# Editing a minibinder against a recombinase catalytic domain

The target is a resolvase/invertase-type recombinase catalytic domain-containing protein from Gammaproteobacteria.

Target sequence: MKYGYARETGDHDLALQLSELEADGCQSVITENQKGFRELNGLMTRLDKGDSLVVWRIDKLADSLTELNGRVEELQKVGVNLCSVLEKFDSSKDSGITKAIISQLAELEK

Starting binder sequence: QEEEEEEELKQAFRLLEILLTRFGKLPPERIRRLIEKFKETVGPDETEEAFVAAVEEVVRVIRAERRSQ

Predicted starting complex, target first:
Amino acid sequence: MKYGYARETGDHDLALQLSELEADGCQSVITENQKGFRELNGLMTRLDKGDSLVVWRIDKLADSLTELNGRVEELQKVGVNLCSVLEKFDSSKDSGITKAIISQLAELEK
Amino acid sequence: QEEEEEEELKQAFRLLEILLTRFGKLPPERIRRLIEKFKETVGPDETEEAFVAAVEEVVRVIRAERRSQ
Repeated sequence: MKYGYARETGDHDLALQLSELEADGCQSVITENQKGFRELNGLMTRLDKGDSLVVWRIDKLADSLTELNGRVEELQKVGVNLCSVLEKFDSSKDSGITKAIISQLAELEK
Repeated sequence: QEEEEEEELKQAFRLLEILLTRFGKLPPERIRRLIEKFKETVGPDETEEAFVAAVEEVVRVIRAERRSQ
């Protein structure tokens, strides 16, 4: 199943996120309106191998590079495909470059 | 094949720029210069190894600047 995730971050782009996720063919879109990742954490427990998680821009998944790296690794372990509309990223087609970029950039927070 | 490799490179540059912009706490001009240096480091090789080395260099440069501040 193709799930969208949209998060209000104060950038005033939630409507854009929802529009782009609908256009990408997301069958269900989960919206985060409160501080934290309560809705995302709930969604993560429902994702199964072969599902896709789509975000408009990759940074909507996290508030830090360390968090982002951890979530990318978790999705990979479960076998969920991560996609982003703006970056045109699709983890099922990634040769390992995107994962390396995220992993290395997370070092900046150590 | 070559077109697919160029597309993957474009996606990698876009990802790097967005992540530095959103999480890097750097001025836009500095990010632009880092992206330019990343492109030069990857160069014509366009291999995963060249990409990883270039990202490692970007990280090393940012860390050195932060320690000097």

All structures and binding effects here are computed predictions that still need testing by experiment.

## The binder's first and third helices

With Ile18→Arg and Val52→Lys, the modelled complex seems more tightly bound than the starting one. On the binder's first helix, Ile18 lies against target Arg57, Leu86 and Glu87. Arginine gives up Leu86 but forms a salt bridge with Glu87, which may outweigh its closeness to the positive Arg57. On the third helix, Lys52 rests against target Ala100, which valine only grazes. Neither edit can be credited alone, and both enter the working design, the base for the next variant.

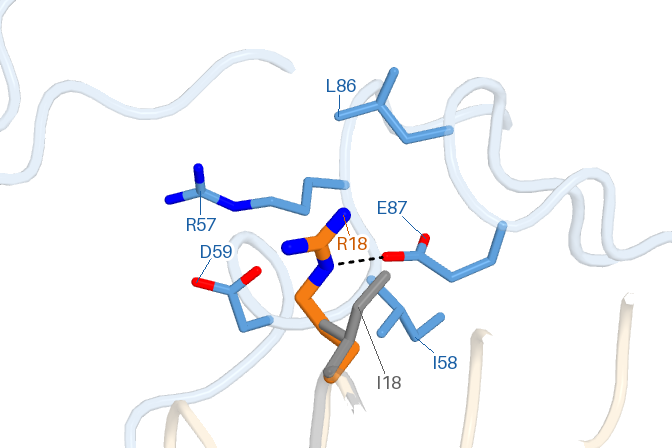
Ile18→Arg beside target Arg57, Leu86 and Glu87, with the old side chain in gray, the new one in orange and target residues in blue. The close-ups each come from a single predicted structure, whose polar contacts are dashed; some don't hold up in repeat predictions, and the text doesn't count them.

Leu15→Val and Val59→Ile in the binder are expected to raise affinity for the target. Position 15 keeps target Thr98 and Ile102 while trading Ile58 and Ile101 for Glu87 and Phe89. Binder Ile59 stays on target Gln104 but, in this model, loses Leu105 and Leu108. Both side chains remain hydrophobic, so the gain may come from a better match of shape. The working design takes both edits.

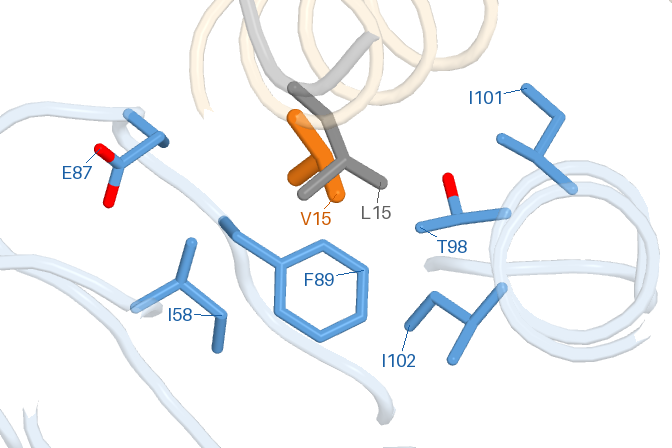
Leu15→Val among target Ile58, Glu87, Phe89, Thr98, Ile101 and Ile102.

Leu19→Trp seems to hurt predicted binding badly. Binder Leu19 nestles against target Leu65, Leu68 and Leu105. Tryptophan loses Leu105 and spreads toward target Ile58, Asp59, Ala62 and Ser64, while binder Phe23 loses its hold on target Ser64 and Leu65. The large ring probably crowds its neighbor, so touching more of the target need not mean fitting it better. Leu19 stays.

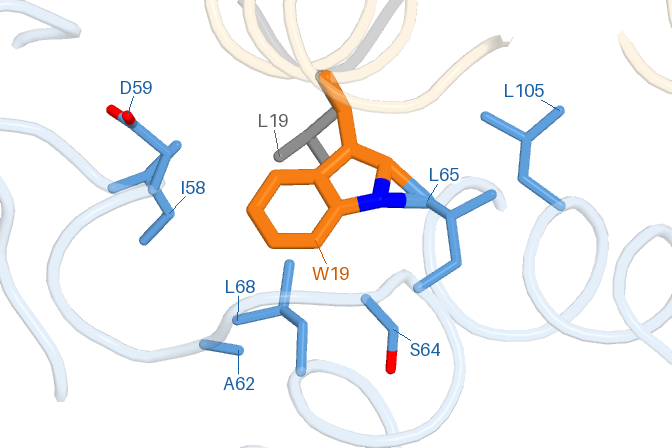
Leu19→Trp with target Ile58, Asp59, Ala62, Ser64, Leu65, Leu68 and Leu105.

## Around target Glu107 and Leu108

The Ile62→Val variant is predicted to be a stronger binder than the working design. Either side chain meets target Leu108, so the local contact does not explain the gain. Elsewhere, binder Leu20 reaches target Leu105, and the backbone of binder Lys52 hydrogen-bonds to target Gln104. The smaller residue may let the helices settle differently. Val62 is carried forward.

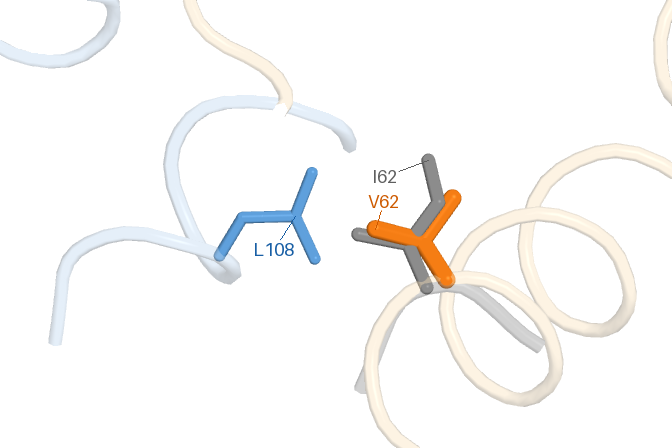
Ile62→Val next to target Leu108.

With Arg63→Lys, the modelled complex seems just as tightly bound. Binder Arg63 donates a hydrogen bond to the backbone of target Glu107, whereas lysine leans on target Leu108. One interaction may compensate for the other, and the working design keeps arginine.

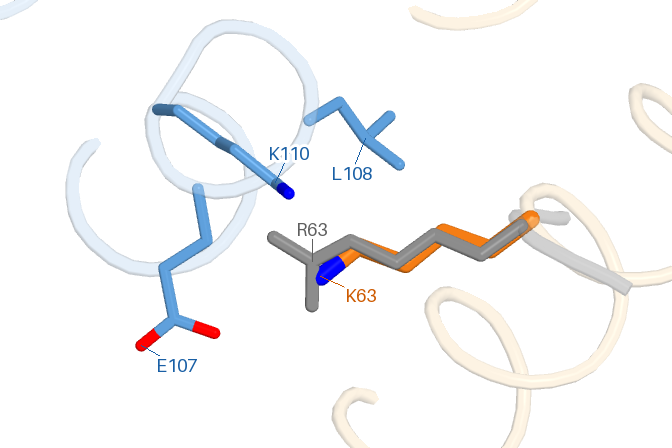
Arg63→Lys near target Glu107, Leu108 and Lys110.

## Target Ile97 and the loops bordering the site

Ala12→Gln and Phe51→Gly in the binder are expected to lower affinity sharply. The Phe51 ring covers target Ile97 and Ile101, while glycine hardly reaches Ile97. Binder Gln12 now meets both isoleucines, which alanine only skims, but binder Val15, Leu19 and Leu20 each lose hydrophobic contact. A polar amide is probably a poor substitute for the ring, and glycine may also loosen the helix, though the edits' effects cannot be separated. Neither is kept.

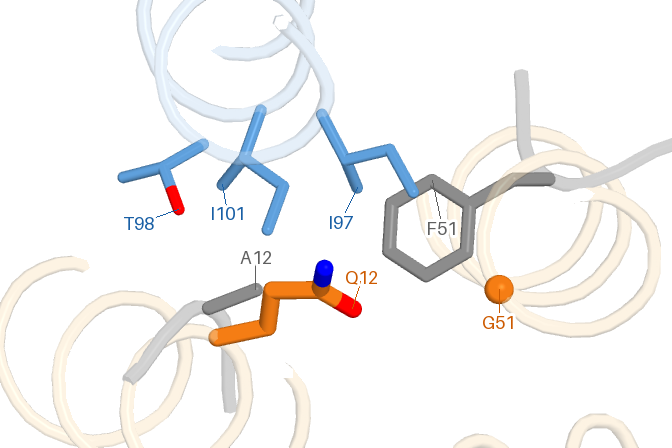
Ala12→Gln and Phe51→Gly around target Ile97, Thr98 and Ile101.

Pairing Glu8→Val with Phe23→Arg seems to do great harm to computed binding. Binder Glu8 hydrogen-bonds to the side chain and backbone of target Ser95, which valine's side chain cannot do. Binder Phe23 lies across target Asp59, Asp63, Ser64 and Leu65. Arginine retains Asp63 and Leu65 and bonds to the backbone of target Ala62, but brings its charge close to target Arg7. Lost bonds, lost ring packing and repulsion could all contribute, and both edits are dropped.

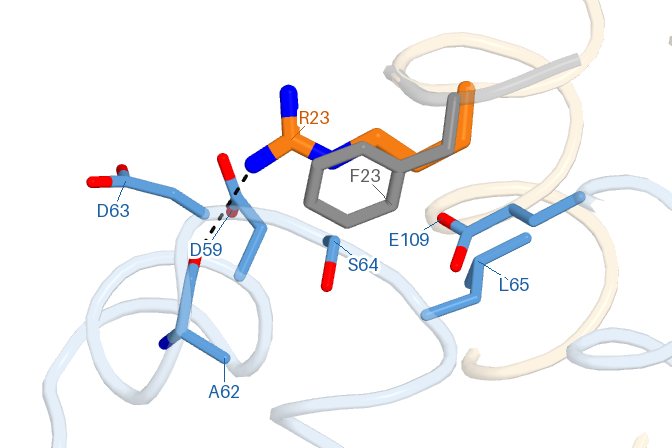
Phe23→Arg beside target Asp59, Ala62, Asp63, Ser64 and Leu65.

The variant with Glu8→Pro and Leu20→Gln is predicted to be a far weaker binder than the working design. Position 8 again loses its bonds to target Ser95, and proline may distort the helix too. Binder Gln20 has no lasting contact where leucine meets target Leu105. The repeated loss suggests that the Ser95 bonds matter, although neither variant isolates position 8. The working design is unchanged.

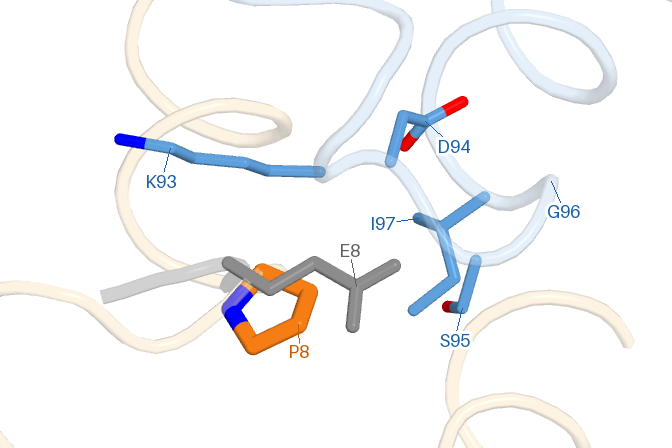
Glu8→Pro near target Lys93, Asp94, Ser95 and Ile97.

With Arg14→Glu and Leu19→Asp, the modelled complex seems much more loosely bound. The binder adopts a different pose. Its Arg14 normally bonds to the backbone of target Glu87 and lies along Lys88, but glutamate finds no stable partner. Binder Asp19 leaves the target's leucine cluster and sits by target Arg57 and the like-charged Glu87. The cost of burying a charge among leucines plausibly helps drive the shift. Both edits are set aside.

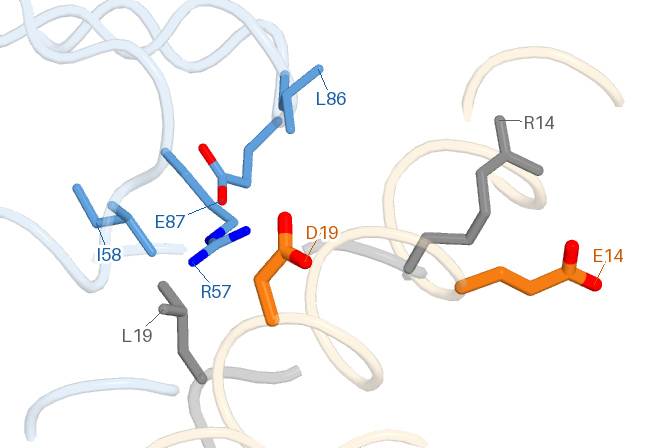
Leu19→Asp and Arg14→Glu, with the old binder laid onto the new pose, near target Arg57, Ile58, Leu86 and Glu87.

## The target helix bearing Gln104 and the patch at Asp59

Glu56→Gln in the binder is expected to raise affinity. Glutamate only brushes target Gln104, whereas glutamine hydrogen-bonds to target Glu107. The amide has nearly the same size but is neutral and can donate a hydrogen bond, which probably suits this acidic neighbor. Gln56 joins the working design.

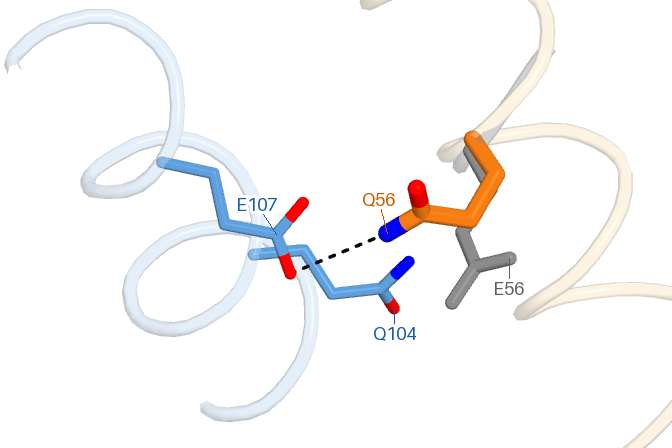
Glu56→Gln with target Gln104 and Glu107.

Leu16→Ala together with Glu48→Asp seems to hurt predicted binding severely. Binder Leu16 fits against target Ile101 and Leu105, which alanine scarcely reaches. Position 48 has little contact with the target as either acid, so a hydrophobic gap at position 16 is the likelier cause. Neither edit is retained.

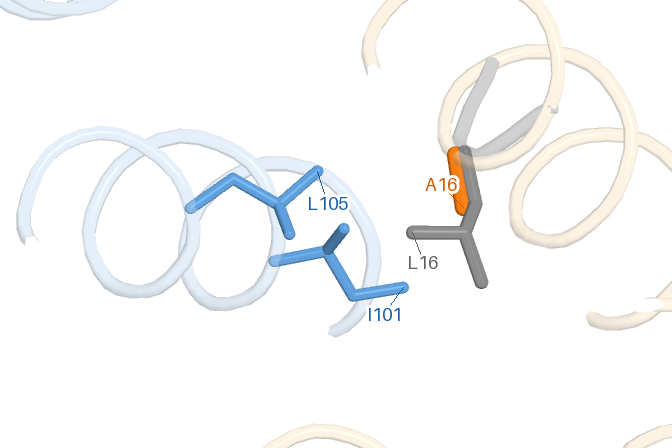
Leu16→Ala facing target Ile101 and Leu105.

The variant with Arg14→Ala and Arg22→Ser is about level with the working design in predicted binding. Binder Ala14 still touches target Glu87 but loses the backbone hydrogen bond. Binder Ser22 replaces salt bridges to target Asp11 and Asp59 with a hydrogen bond to Asp59. A new bond from binder Gln11 to the backbone of target Lys88 may offset some of this. Both arginines stay, although they appear replaceable.

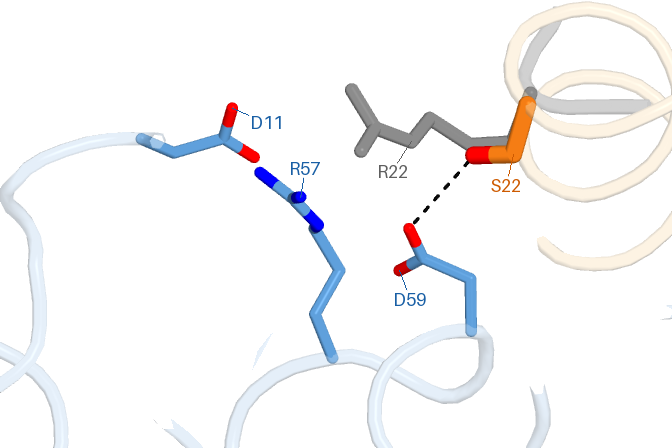
Arg22→Ser near target Asp11, Arg57 and Asp59.

With Glu5→Arg and Arg63→Lys, the computed complex seems about as tightly bound as before. Position 5 goes from no persistent contact to a glancing one with target Ser95 and Ile97, probably too peripheral to matter. Binder Lys63 again exchanges the bond to target Glu107 for contact with Leu108. The working design stays as it is.

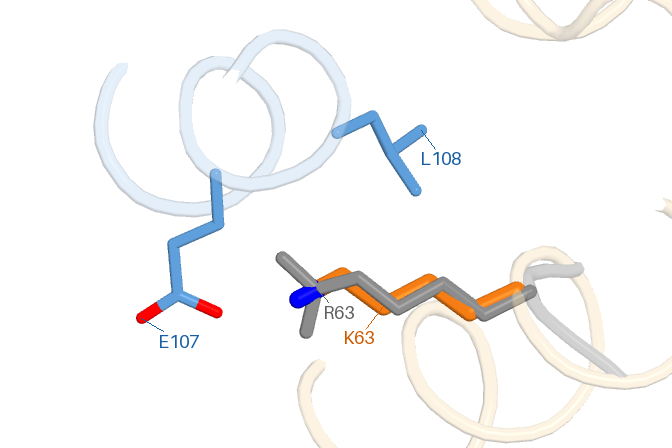
Arg63→Lys beside target Glu107 and Leu108.

Arg63→Leu and Arg66→Leu in the binder are expected to lower affinity greatly. The arginines bond to the backbones of target Glu107 and Leu108, respectively. Binder Leu63 still touches Leu108, but Leu66 has no steady partner, and binder Lys52 loses target Gln104. Since lysine is tolerated at 63 without the hydrogen bond, the cause may be the lost bond at 66 or the lost positive charge near the end of the target helix. Both edits are discarded.

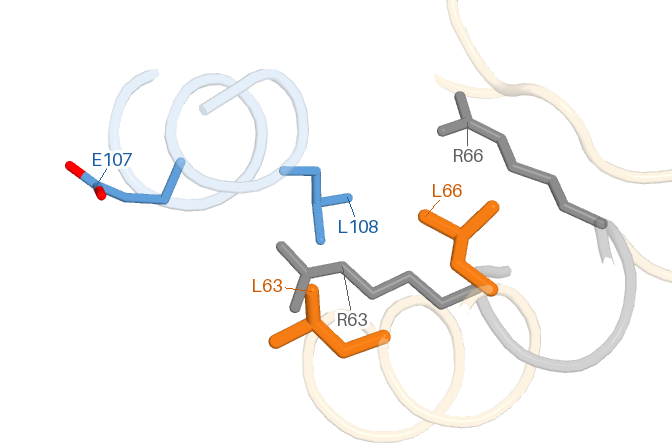
Arg63→Leu and Arg66→Leu with target Glu107 and Leu108.

## The target strand at Phe89 and the polar rim

Gln11→Pro seems to weaken modelled binding substantially. Binder Gln11 rests on target Phe89 and bonds to the backbone of Asp90. Proline touches target Lys88 and Phe89 but cannot make that bond, and binder Arg14 loses its own bond to target Glu87. Lacking a backbone amide hydrogen, proline may also disturb the first helix. Gln11 stays.

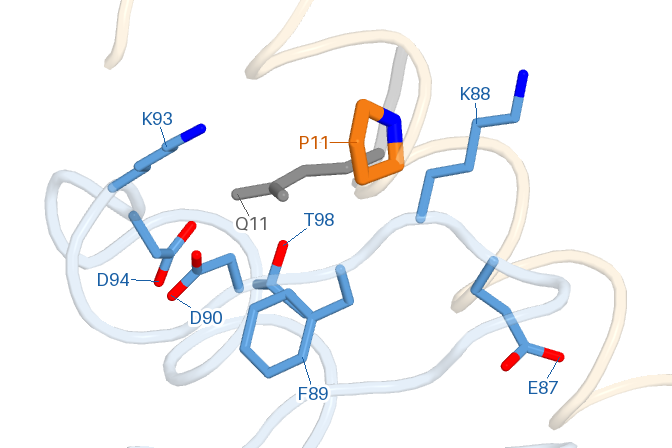
Gln11→Pro along target Glu87, Lys88, Phe89 and Asp90.

The variant with Gln11→Pro and Lys52→Leu is predicted to be a weaker binder than the working design. Proline again forfeits the bond to target Asp90, while position 52 moves from target Gln104 to Ile97 and Ala100. The setback is smaller than with proline alone, so leucine's hydrophobic contacts may partly compensate. Neither edit is adopted.

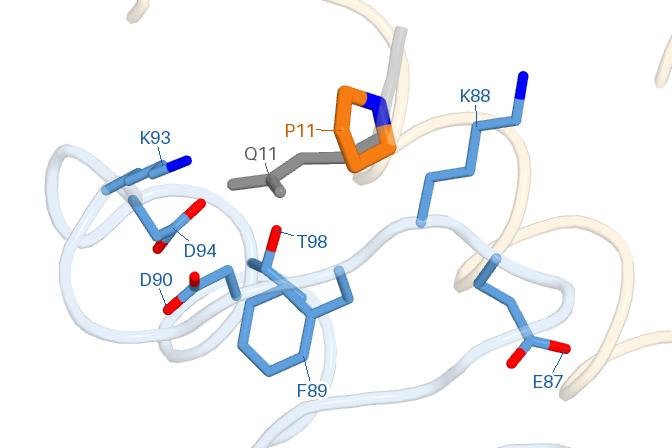
Gln11→Pro beside target Lys88, Phe89, Asp90 and Asp94.

With Glu48→Asp alone, the modelled complex seems just as tightly bound. Glutamate has no stable contact, and aspartate merely skims target Ser95 and Ile97. This supports blaming Leu16→Ala for the earlier loss when the two edits come together. The working design keeps Glu48.

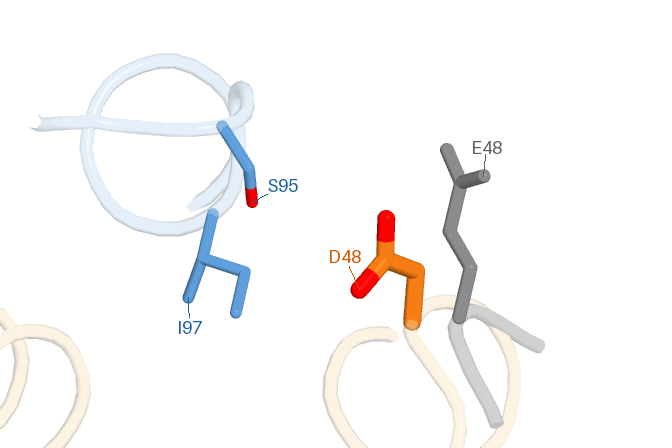
Glu48→Asp near target Ser95 and Ile97.

Arg22→Ser by itself is expected to leave affinity intact. The salt bridges to target Asp11 and Asp59 again give way to a hydrogen bond with Asp59, which binder Arg18 now touches as well. The bridges may be worth little overall because Arg22 also sits near the positive target Arg57. The edit is not carried forward.

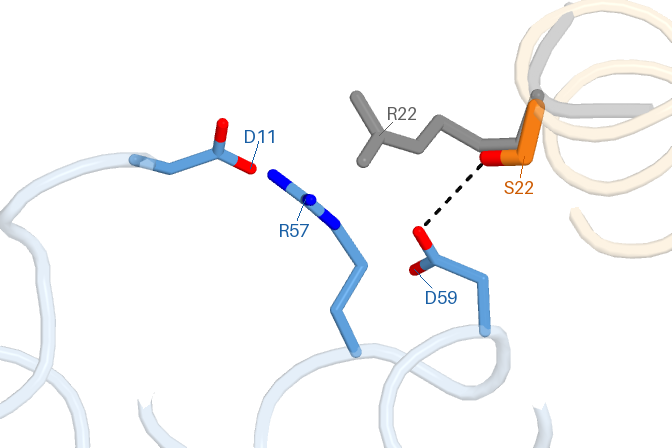
Arg22→Ser with target Asp11, Arg57 and Asp59.

## The whole interface

The best design overall carries Leu15→Val, Ile18→Arg, Val52→Lys, Glu56→Gln, Val59→Ile and Ile62→Val. It is predicted to bind far better than the starting design, and its interface is modelled with confidence.

Final binder sequence: QEEEEEEELKQAFRVLERLLTRFGKLPPERIRRLIEKFKETVGPDETEEAFKAAVQEVIRVVRAERRSQ

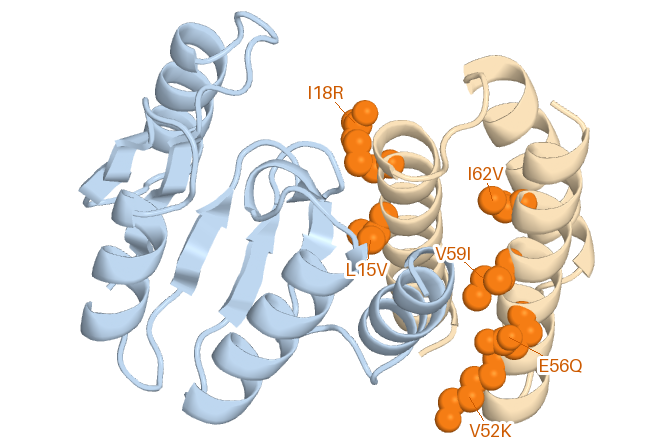
The whole final complex, with the target in pale blue, the binder in pale orange and side chains that differ from the start as orange spheres.

The predictions favor a closely fitted hydrophobic center. Binder Val15, Leu16, Leu19, Leu20 and Phe23 cover the target surface formed by Leu65, Leu68, Phe89, Ile101, Ile102 and Leu105. Binder Phe51, Ile59 and Val62 follow the target helix from Ile97 to Leu108. Modest aliphatic side chains suit most of these positions, with rings at 23 and 51, though much of the evidence comes from paired edits.

Around that center, the models favor polar partners: binder Glu8 for target Ser95, Gln11 for the Asp90 backbone, Arg18 for Glu87, neutral Gln56 for Glu107, and basic residues at 63 and 66 for the end of the target helix. Binder positions 5, 14, 22 and 48 tolerate some change. The predictions argue against a bulky ring or a negative charge at 19, cutting back the side chains at 16 or 51, placing proline or glycine in the contacting helices, and making both 63 and 66 hydrophobic.